# Remodelling a minibinder against a Mon2/Sec7/BIG1-like protein

Let's begin with the starting design, a 70-residue minibinder that laid two helices, joined by a loop, along a largely helical face of its target. That target was a Mon2/Sec7/BIG1-like dimerisation and cyclophilin-binding domain-containing protein from Peronosporaceae, possibly just one domain of it. All structures and binding effects here were computed, not measured.

Target sequence: MDFLRLLSADLHALRGEAKRKYPVVKEAVDRALETLPALQQQYAALLRVEGRAPGPGHPLFKSESVLRPFLLACNHTNASHKILVLALASIQRLVSWDAIDPASVGSILRVLQIQAEKNSHVDVQVKLLQTLLQLVTLAYEDKKDGEETPTRRTEISQSATGERFG

Starting binder: SLEELRRRDREFMRLLEEIFKIADDIRRRAPEGSERVETHIRRSARVFKDLQRDFEKRLRRERREERKEQ

Predicted complex (target, then binder):
């Protein structure tokens, strides 16, 4: 599965940048890497049992342990521009896969606010803005889907034609 | 229901306000004349306004449907 492979690569890249300079971040990366084998096994089991792979937005991918090292990097008082760009890019990957627990959105906004208030490096600022746009887009799509998710009355009348929504 | 739709609207609007505040902080910290930052700020503001407009249209549709049921 490409998402889990890319996520593993993200964690290894962060680990390499953090190892001697940011030991708390490195430790959180190690904890996240330890959870990936179980996640891969659960993915494979769901595919085998249900006949289809879990996709974007599935609860399986909404791991706080996986998100934590990237948030710690963004919240670090002495975070370099390089580690910030790496962590933000990885947060963007999680958002694009809808791999963010709604309860964690506030934590992401808090670290974005911290960096927004103090960081003047253009590459970081662009990444912050990209991340903000992705978060609002995700939140809007979730609210739109919640309104179209089957309240049986509304969705039944909308789908009376049996369209596969094409 | 209208109550659930209004709750979702308040939550989304609160999120949008927080995001505007963060974007404004980024703008204040940007080097003067940074076209890259200004370009992304303008793009983001346009998308946010479009999403807000779409959401308001859906809210008006739901109010019309609720009145018909009464």
């Amino acid at each position: 599965m490409d998402f889990l492979r890319l996520l593993s690569a993200d964690l290894h890249a962060l680990r390499g940048e953090a190892k001697r300079k940011y030991p708390v971040v490195k430790e959180a990366v190690d904890r996240a890497l330890e959870t990936l084998p179980a996640l891969q096994q659960q993915y494979a089991a769901l595919l085998r049992v249900e006949g289809r792979a879990p996709g974007p937005g599935h609860p399986l991918f909404k791991s706080e342990s996986v998100l934590r090292p990237f948030l710690l990097a963004c919240n670090h008082t002495n975070a370099s521009h390089k580690i910030l760009v790496l962590a933000l890019a990885s947060i963007q990957r999680l958002v694009s896969w809808d791999a963010i627990d709604p309860a964690s959105v506030g934590s992401i906004l808090r670290v974005l606010q911290i960096q927004a208030e103090k960081n003047s490096h253009v590459d970081v600022q662009v990444k912050l803005l990209q991340t903000l746009l992705q978060l609002v887009t995700l939140a809007y799509e979730d609210k739109k889907d919640g309104e179209e998710t089957p309240t049986r009355r509304t969705e039944i009348s909308q789908s009376a034609t049996g369209e596969r929504f094409g | 229901s209208l109550e659930e739709l209004r709750r979702r609207d308040r939550e989304f609007m609160r999120l949008l306000e927080e995001i505007f505040k963060i974007a404004d902080d980024i703008r204040r910290r940007a080097p003067e004349g940074s076209e890259r930052v200004e370009t992304h700020i303008r793009r983001s503001a346009r998308v946010f306004k479009d999403l807000q407009r779409d959401f308001e249209k859906r809210l008006r549709r739901e109010r019309r449907e609720e009145r018909k049921e009464q």

At the centre, the binder's Ile19, Ile22, Ile26 and Phe48 covered a hydrophobic strip including the target's Leu129, Leu132, Leu133 and Val136. The binder's loop sat by target Val122, and its far ends by target Tyr140 and Lys143.

## 1. R58Q

Binder Arg58, on the second helix, leaned on target Lys144 and hydrogen-bonded to its backbone. With glutamine there, predicted affinity increased greatly, making this the running best. The binder shifted, and Gln58 hydrogen-bonded to target Tyr140, Lys143 and Glu147. A neutral amide probably suited this lysine-bearing patch better than another positive charge.

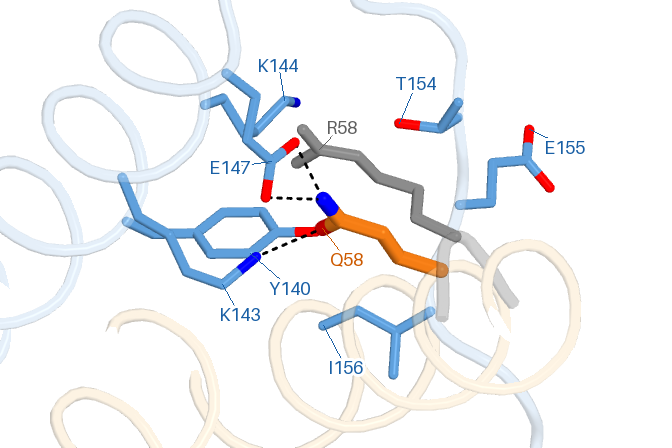
R58Q near target Tyr140, Lys143 and Glu147 (blue), with the old side chain (gray) overlaid on the pose of the new (orange). Here and below, any dashes link polar atoms that lie close in one sampled model; the text goes by what most predictions agree on, which may be fewer bonds.

## 2. I26T

Binder Ile26 nestled among target Ala116, Gln125, Leu128 and Leu129. With threonine, the modelled interface deteriorated sharply. The pose moved, and Thr26 reached only Gln125 and Leu129, suggesting that a smaller, polar side chain filled this mostly greasy pocket poorly.

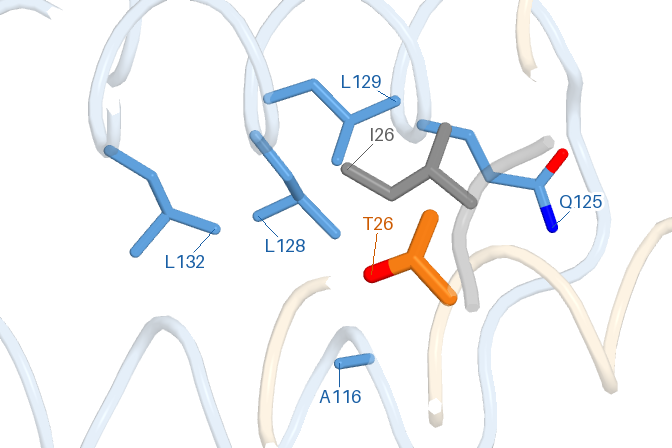
I26T among target Ala116, Gln125, Leu128 and Leu129.

## 3. H40Q

Next, glutamine replaced binder His40, which rested on target Val126. This design was far inferior by the score. Gln40 met target Leu129 instead, and the binder repositioned. Perhaps the flat ring provided a seat that a flexible amide could not.

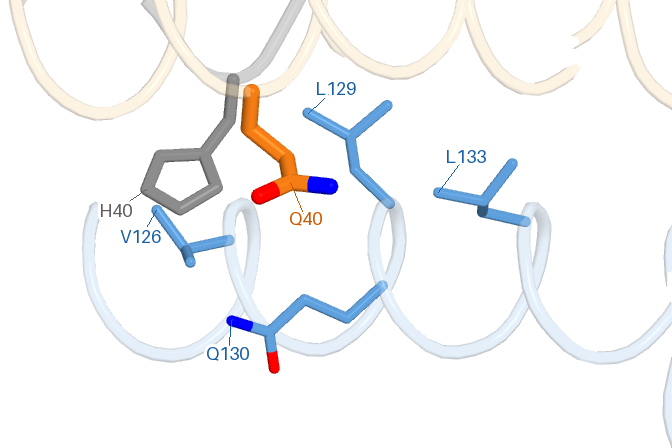
H40Q beside target Val126, Leu129 and Gln130.

## 4. E17M and V47F

Binder Glu17 had no steady partner on the target, while Val47 touched target Leu133. Together, the mutations were predicted to be very harmful. Phe47 also reached target Val136, but the pose changed and binder Phe55 left target Tyr140. The ring may have acted as a wedge, although neither mutation was tested alone.

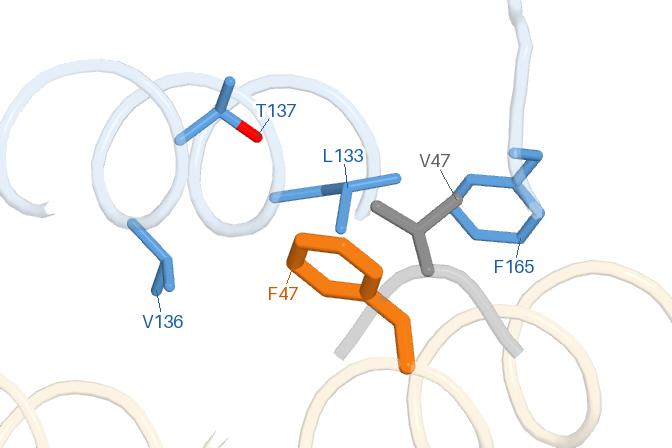
V47F beside target Leu133, Val136 and Thr137.

## 5. I19G and R29K

Binder Ile19 lay against target Leu132 and Val136, and Arg29 hydrogen-bonded to the target backbone at Glu117 and Lys118. The double mutant was expected to be a stronger binder, and both mutations joined R58Q in the running best.

Gly19 only grazed Leu132, while Lys29 stayed against Glu117. In the shifted pose, binder Leu15, Glu18 and Lys21 engaged target Val136, Gln113 and Glu117, respectively. Glycine usually destabilises helices, but removing bulk may have let this one settle differently.

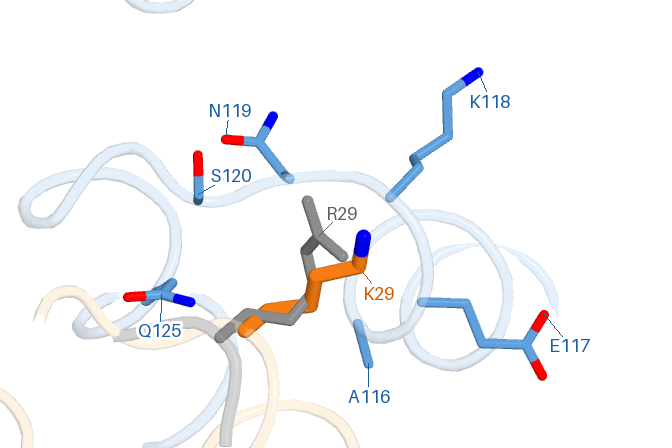
R29K near target Glu117, Lys118 and Gln125.

## 6. K29R

What about restoring arginine where binder Lys29 touched target Glu117? Predicted affinity hardly moved, so lysine stayed. Arg29 regained its hydrogen bond to the backbone of target Lys118, to no evident benefit. That points to I19G as the likely source of the previous gain.

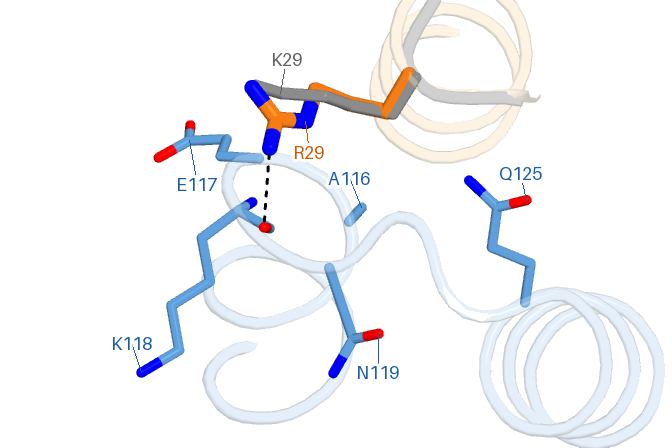
K29R near target Glu117 and Lys118.

## 7. G19K and D54V

Binder Gly19 skimmed target Leu132, while Asp54 hydrogen-bonded to target Tyr140 and formed a salt bridge with Lys144. This design was expected to be a much weaker binder. It could not be placed reliably on the target. Pushing a charge against the hydrophobic strip, losing aspartate's polar bonds, or both could have been responsible.

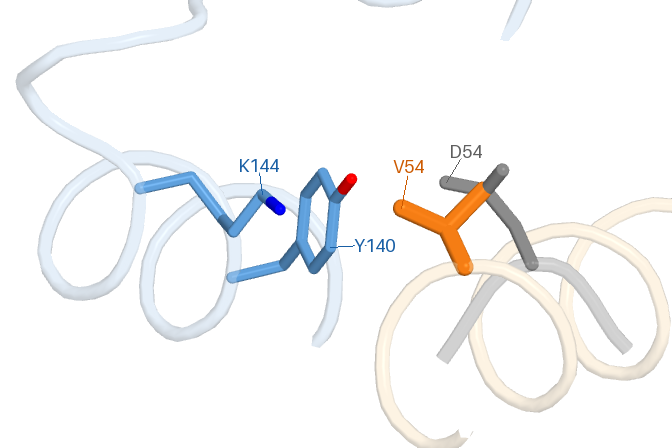
D54V with target Tyr140 and Lys144.

## 8. D9Y and F55M

Binder Asp9 paired with target Lys143, and Phe55 lay on target Tyr140 and Lys143. The mutations were predicted to be harmless but were not kept. Tyr9 found no steady partner, and Met55 touched target Tyr140 and Lys144. Binder Glu11 took over the salt bridge to Lys143, possibly compensating.

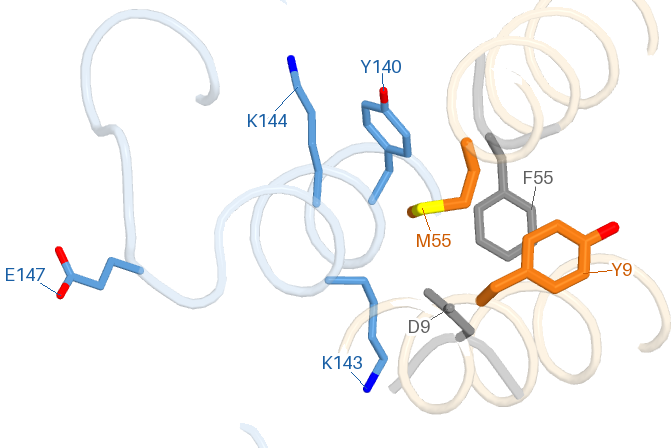
D9Y and F55M around target Tyr140, Lys143 and Lys144.

## 9. A30Q

In the binder's loop, Ala30 just brushed target Gln125. Glutamine left the design level by the score, and alanine remained. Gln30 made equally little contact, so its extra length apparently went unused.

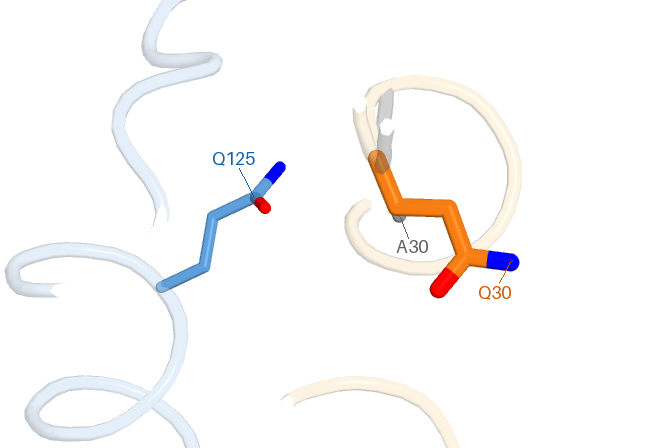
A30Q beside target Gln125.

## 10. F12Y and G19L

Binder Phe12 spanned target Val136, Ala139, Tyr140 and Lys143, whereas Gly19 scarcely reached target Leu132. With both mutated, predicted affinity decreased steeply. Leu19 now touched Leu132 and Val136, but binder Tyr12 and Leu15 were both off Val136. Renewed bulk at 19 may have displaced them, though tyrosine's hydroxyl could also have contributed.

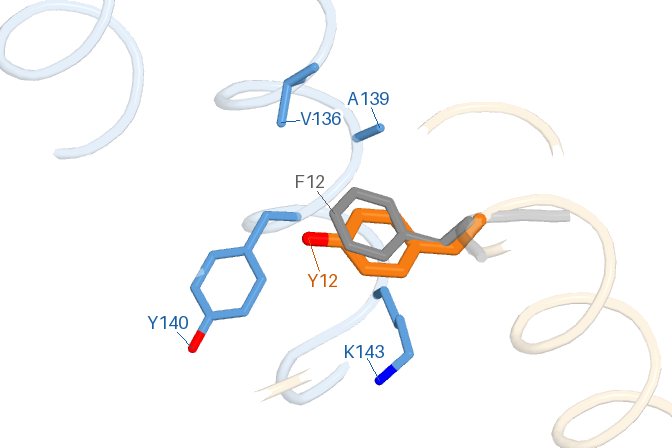
F12Y among target Val136, Ala139, Tyr140 and Lys143.

## 11. R8Y and I41V

Binder Arg8 hovered near target Lys143 and Gly146, and Ile41 sat on target Leu129. The modelled interface held steady, and neither mutation was adopted. Tyr8 leaned on Lys143 and Val41 retained Leu129, suggesting tolerant positions. Notice that binder Asp54 lost its polar bonds here with no net penalty.

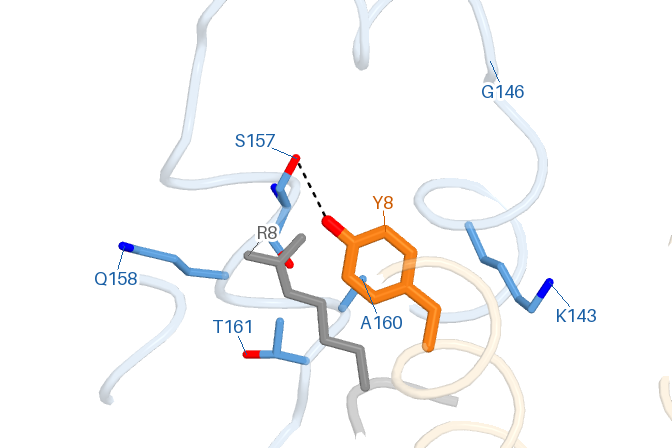
R8Y near target Lys143 and Gly146.

## 12. K29Y and L51A

Toward opposite ends of the interface, binder Lys29 touched target Glu117 and binder Leu51 touched target Tyr140. This pair was predicted to be severely harmful. Neither replacement held a steady contact, and the pose moved. Loosening both ends plausibly unseated the binder, but we cannot divide the blame.

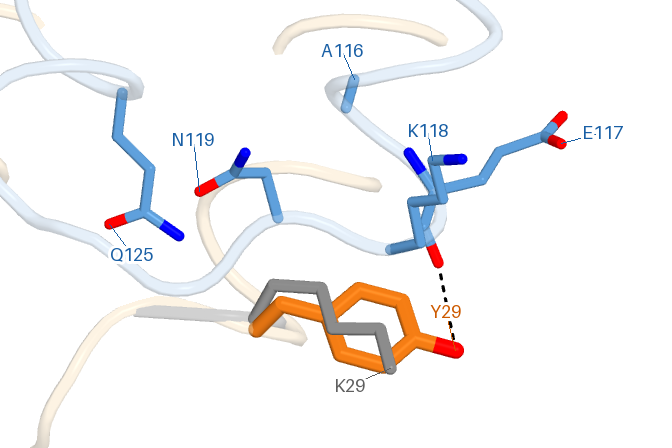
K29Y near target Glu117, Lys118 and Gln125.

## 13. V37S

Binder Val37, early in the second helix, rested against target Val122. The serine design was inferior by the score. Ser37 made only glancing contact with target Val122 and Gln125, and binder Glu18 and Lys21 lost their polar links. A hydrophobic contact here probably steadied this end.

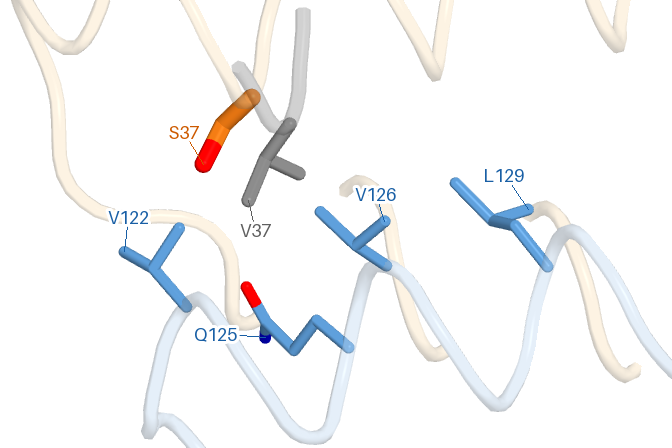
V37S beside target Val122, Gln125 and Val126.

## 14. I22A and V37D

Binder Ile22 fitted against target Leu112, Gln113 and Leu132, while Val37 again covered target Val122. Predicted affinity decreased drastically, and no dependable pose emerged. Alanine may have left a cavity, and aspartate would be costly to bury against valine; either could have sufficed.

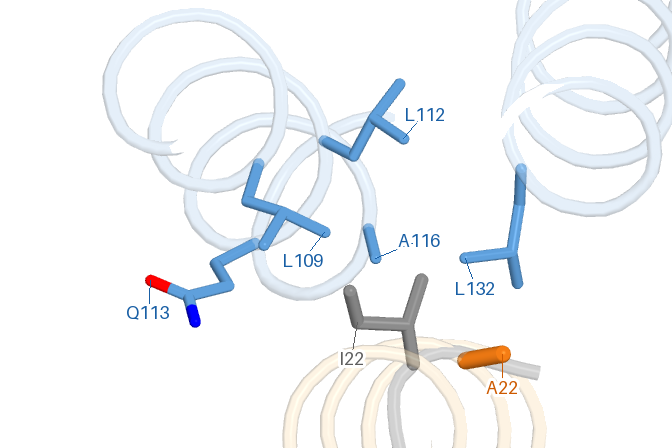
I22A, overlaid on the earlier design's pose, near target Leu112, Gln113 and Leu132.

## 15. F12I and A30K

Binder Phe12 still covered target Val136, Ala139, Tyr140 and Lys143, and Ala30 lay at the edge of target Gln125. The modelled interface improved, and both mutations entered the running best.

Ile12 kept Tyr140 and Lys143, while Lys30 remained peripheral. Binder Arg8 and Glu11 replaced Asp9 against Lys143, with Glu11 forming the salt bridge. That rearrangement may have helped, but the contacts don't clearly explain the gain, and neither mutation was isolated.

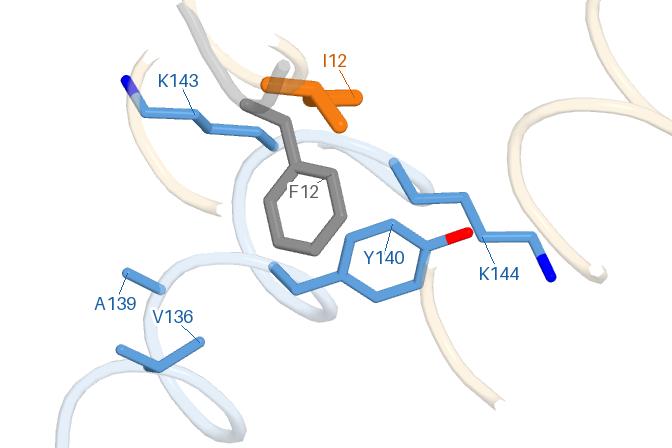
F12I near target Val136, Tyr140 and Lys143.

## 16. L15A and F48I

Binder Leu15 touched target Val136, Ala139 and Tyr140, and Phe48 covered target Leu132, Leu133 and Val136. The result was expected to be a weaker binder and was set aside. Ala15 hardly reached the target, and Ile48 retained only Leu132. Thinner coverage of the hydrophobic strip was the likely cost.

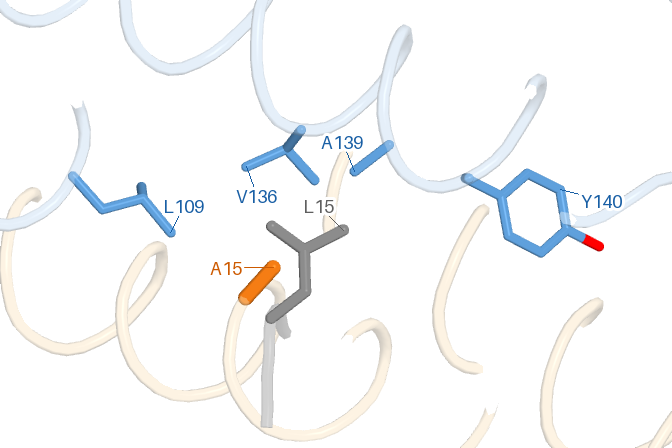
L15A near target Leu109, Val136, Ala139 and Tyr140.

## What this target wants

The best design overall carried F12I, I19G, R29K, A30K and R58Q, and was far superior to the start by the score.

Final binder: SLEELRRRDREIMRLLEEGFKIADDIRRKKPEGSERVETHIRRSARVFKDLQRDFEKQLRRERREERKEQ

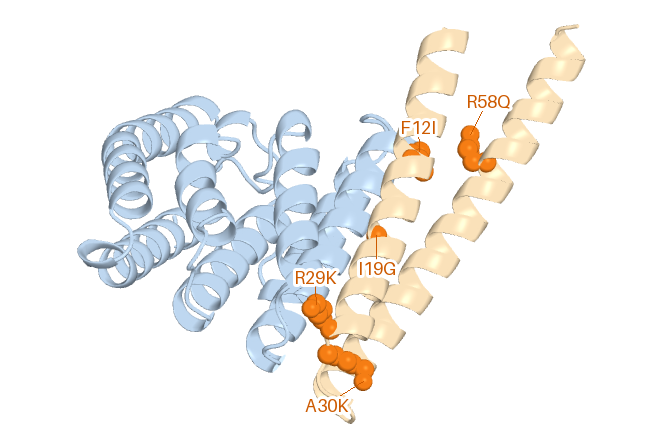
The final complex, with the target pale blue, the binder pale orange and side chains that differ from the start as orange spheres.

So, what should we take away? The predictions favor substantial hydrophobic side chains along the target's strip from Val122 to Tyr140. Single mutations support the binder's Ile26 and Val37, along with the His40 ring. Paired mutations more tentatively support Leu15, Ile22, Phe48 and Leu51. Yet bulk has limits: the favored binder has glycine at 19, valine at 47 and isoleucine at 12.

Around the rim, the predictions favor glutamine at binder position 58 and accept lysine or arginine at 29. In the final model, binder Glu11, Lys21, Arg36 and Asp54 formed salt bridges with target Lys143, Glu117, Asp123 and Lys144, respectively, though none was shown to be essential. The changes to avoid appear to be putting polar or charged groups against the strip, trimming the side chains that cover it, and crowding positions 19 and 47.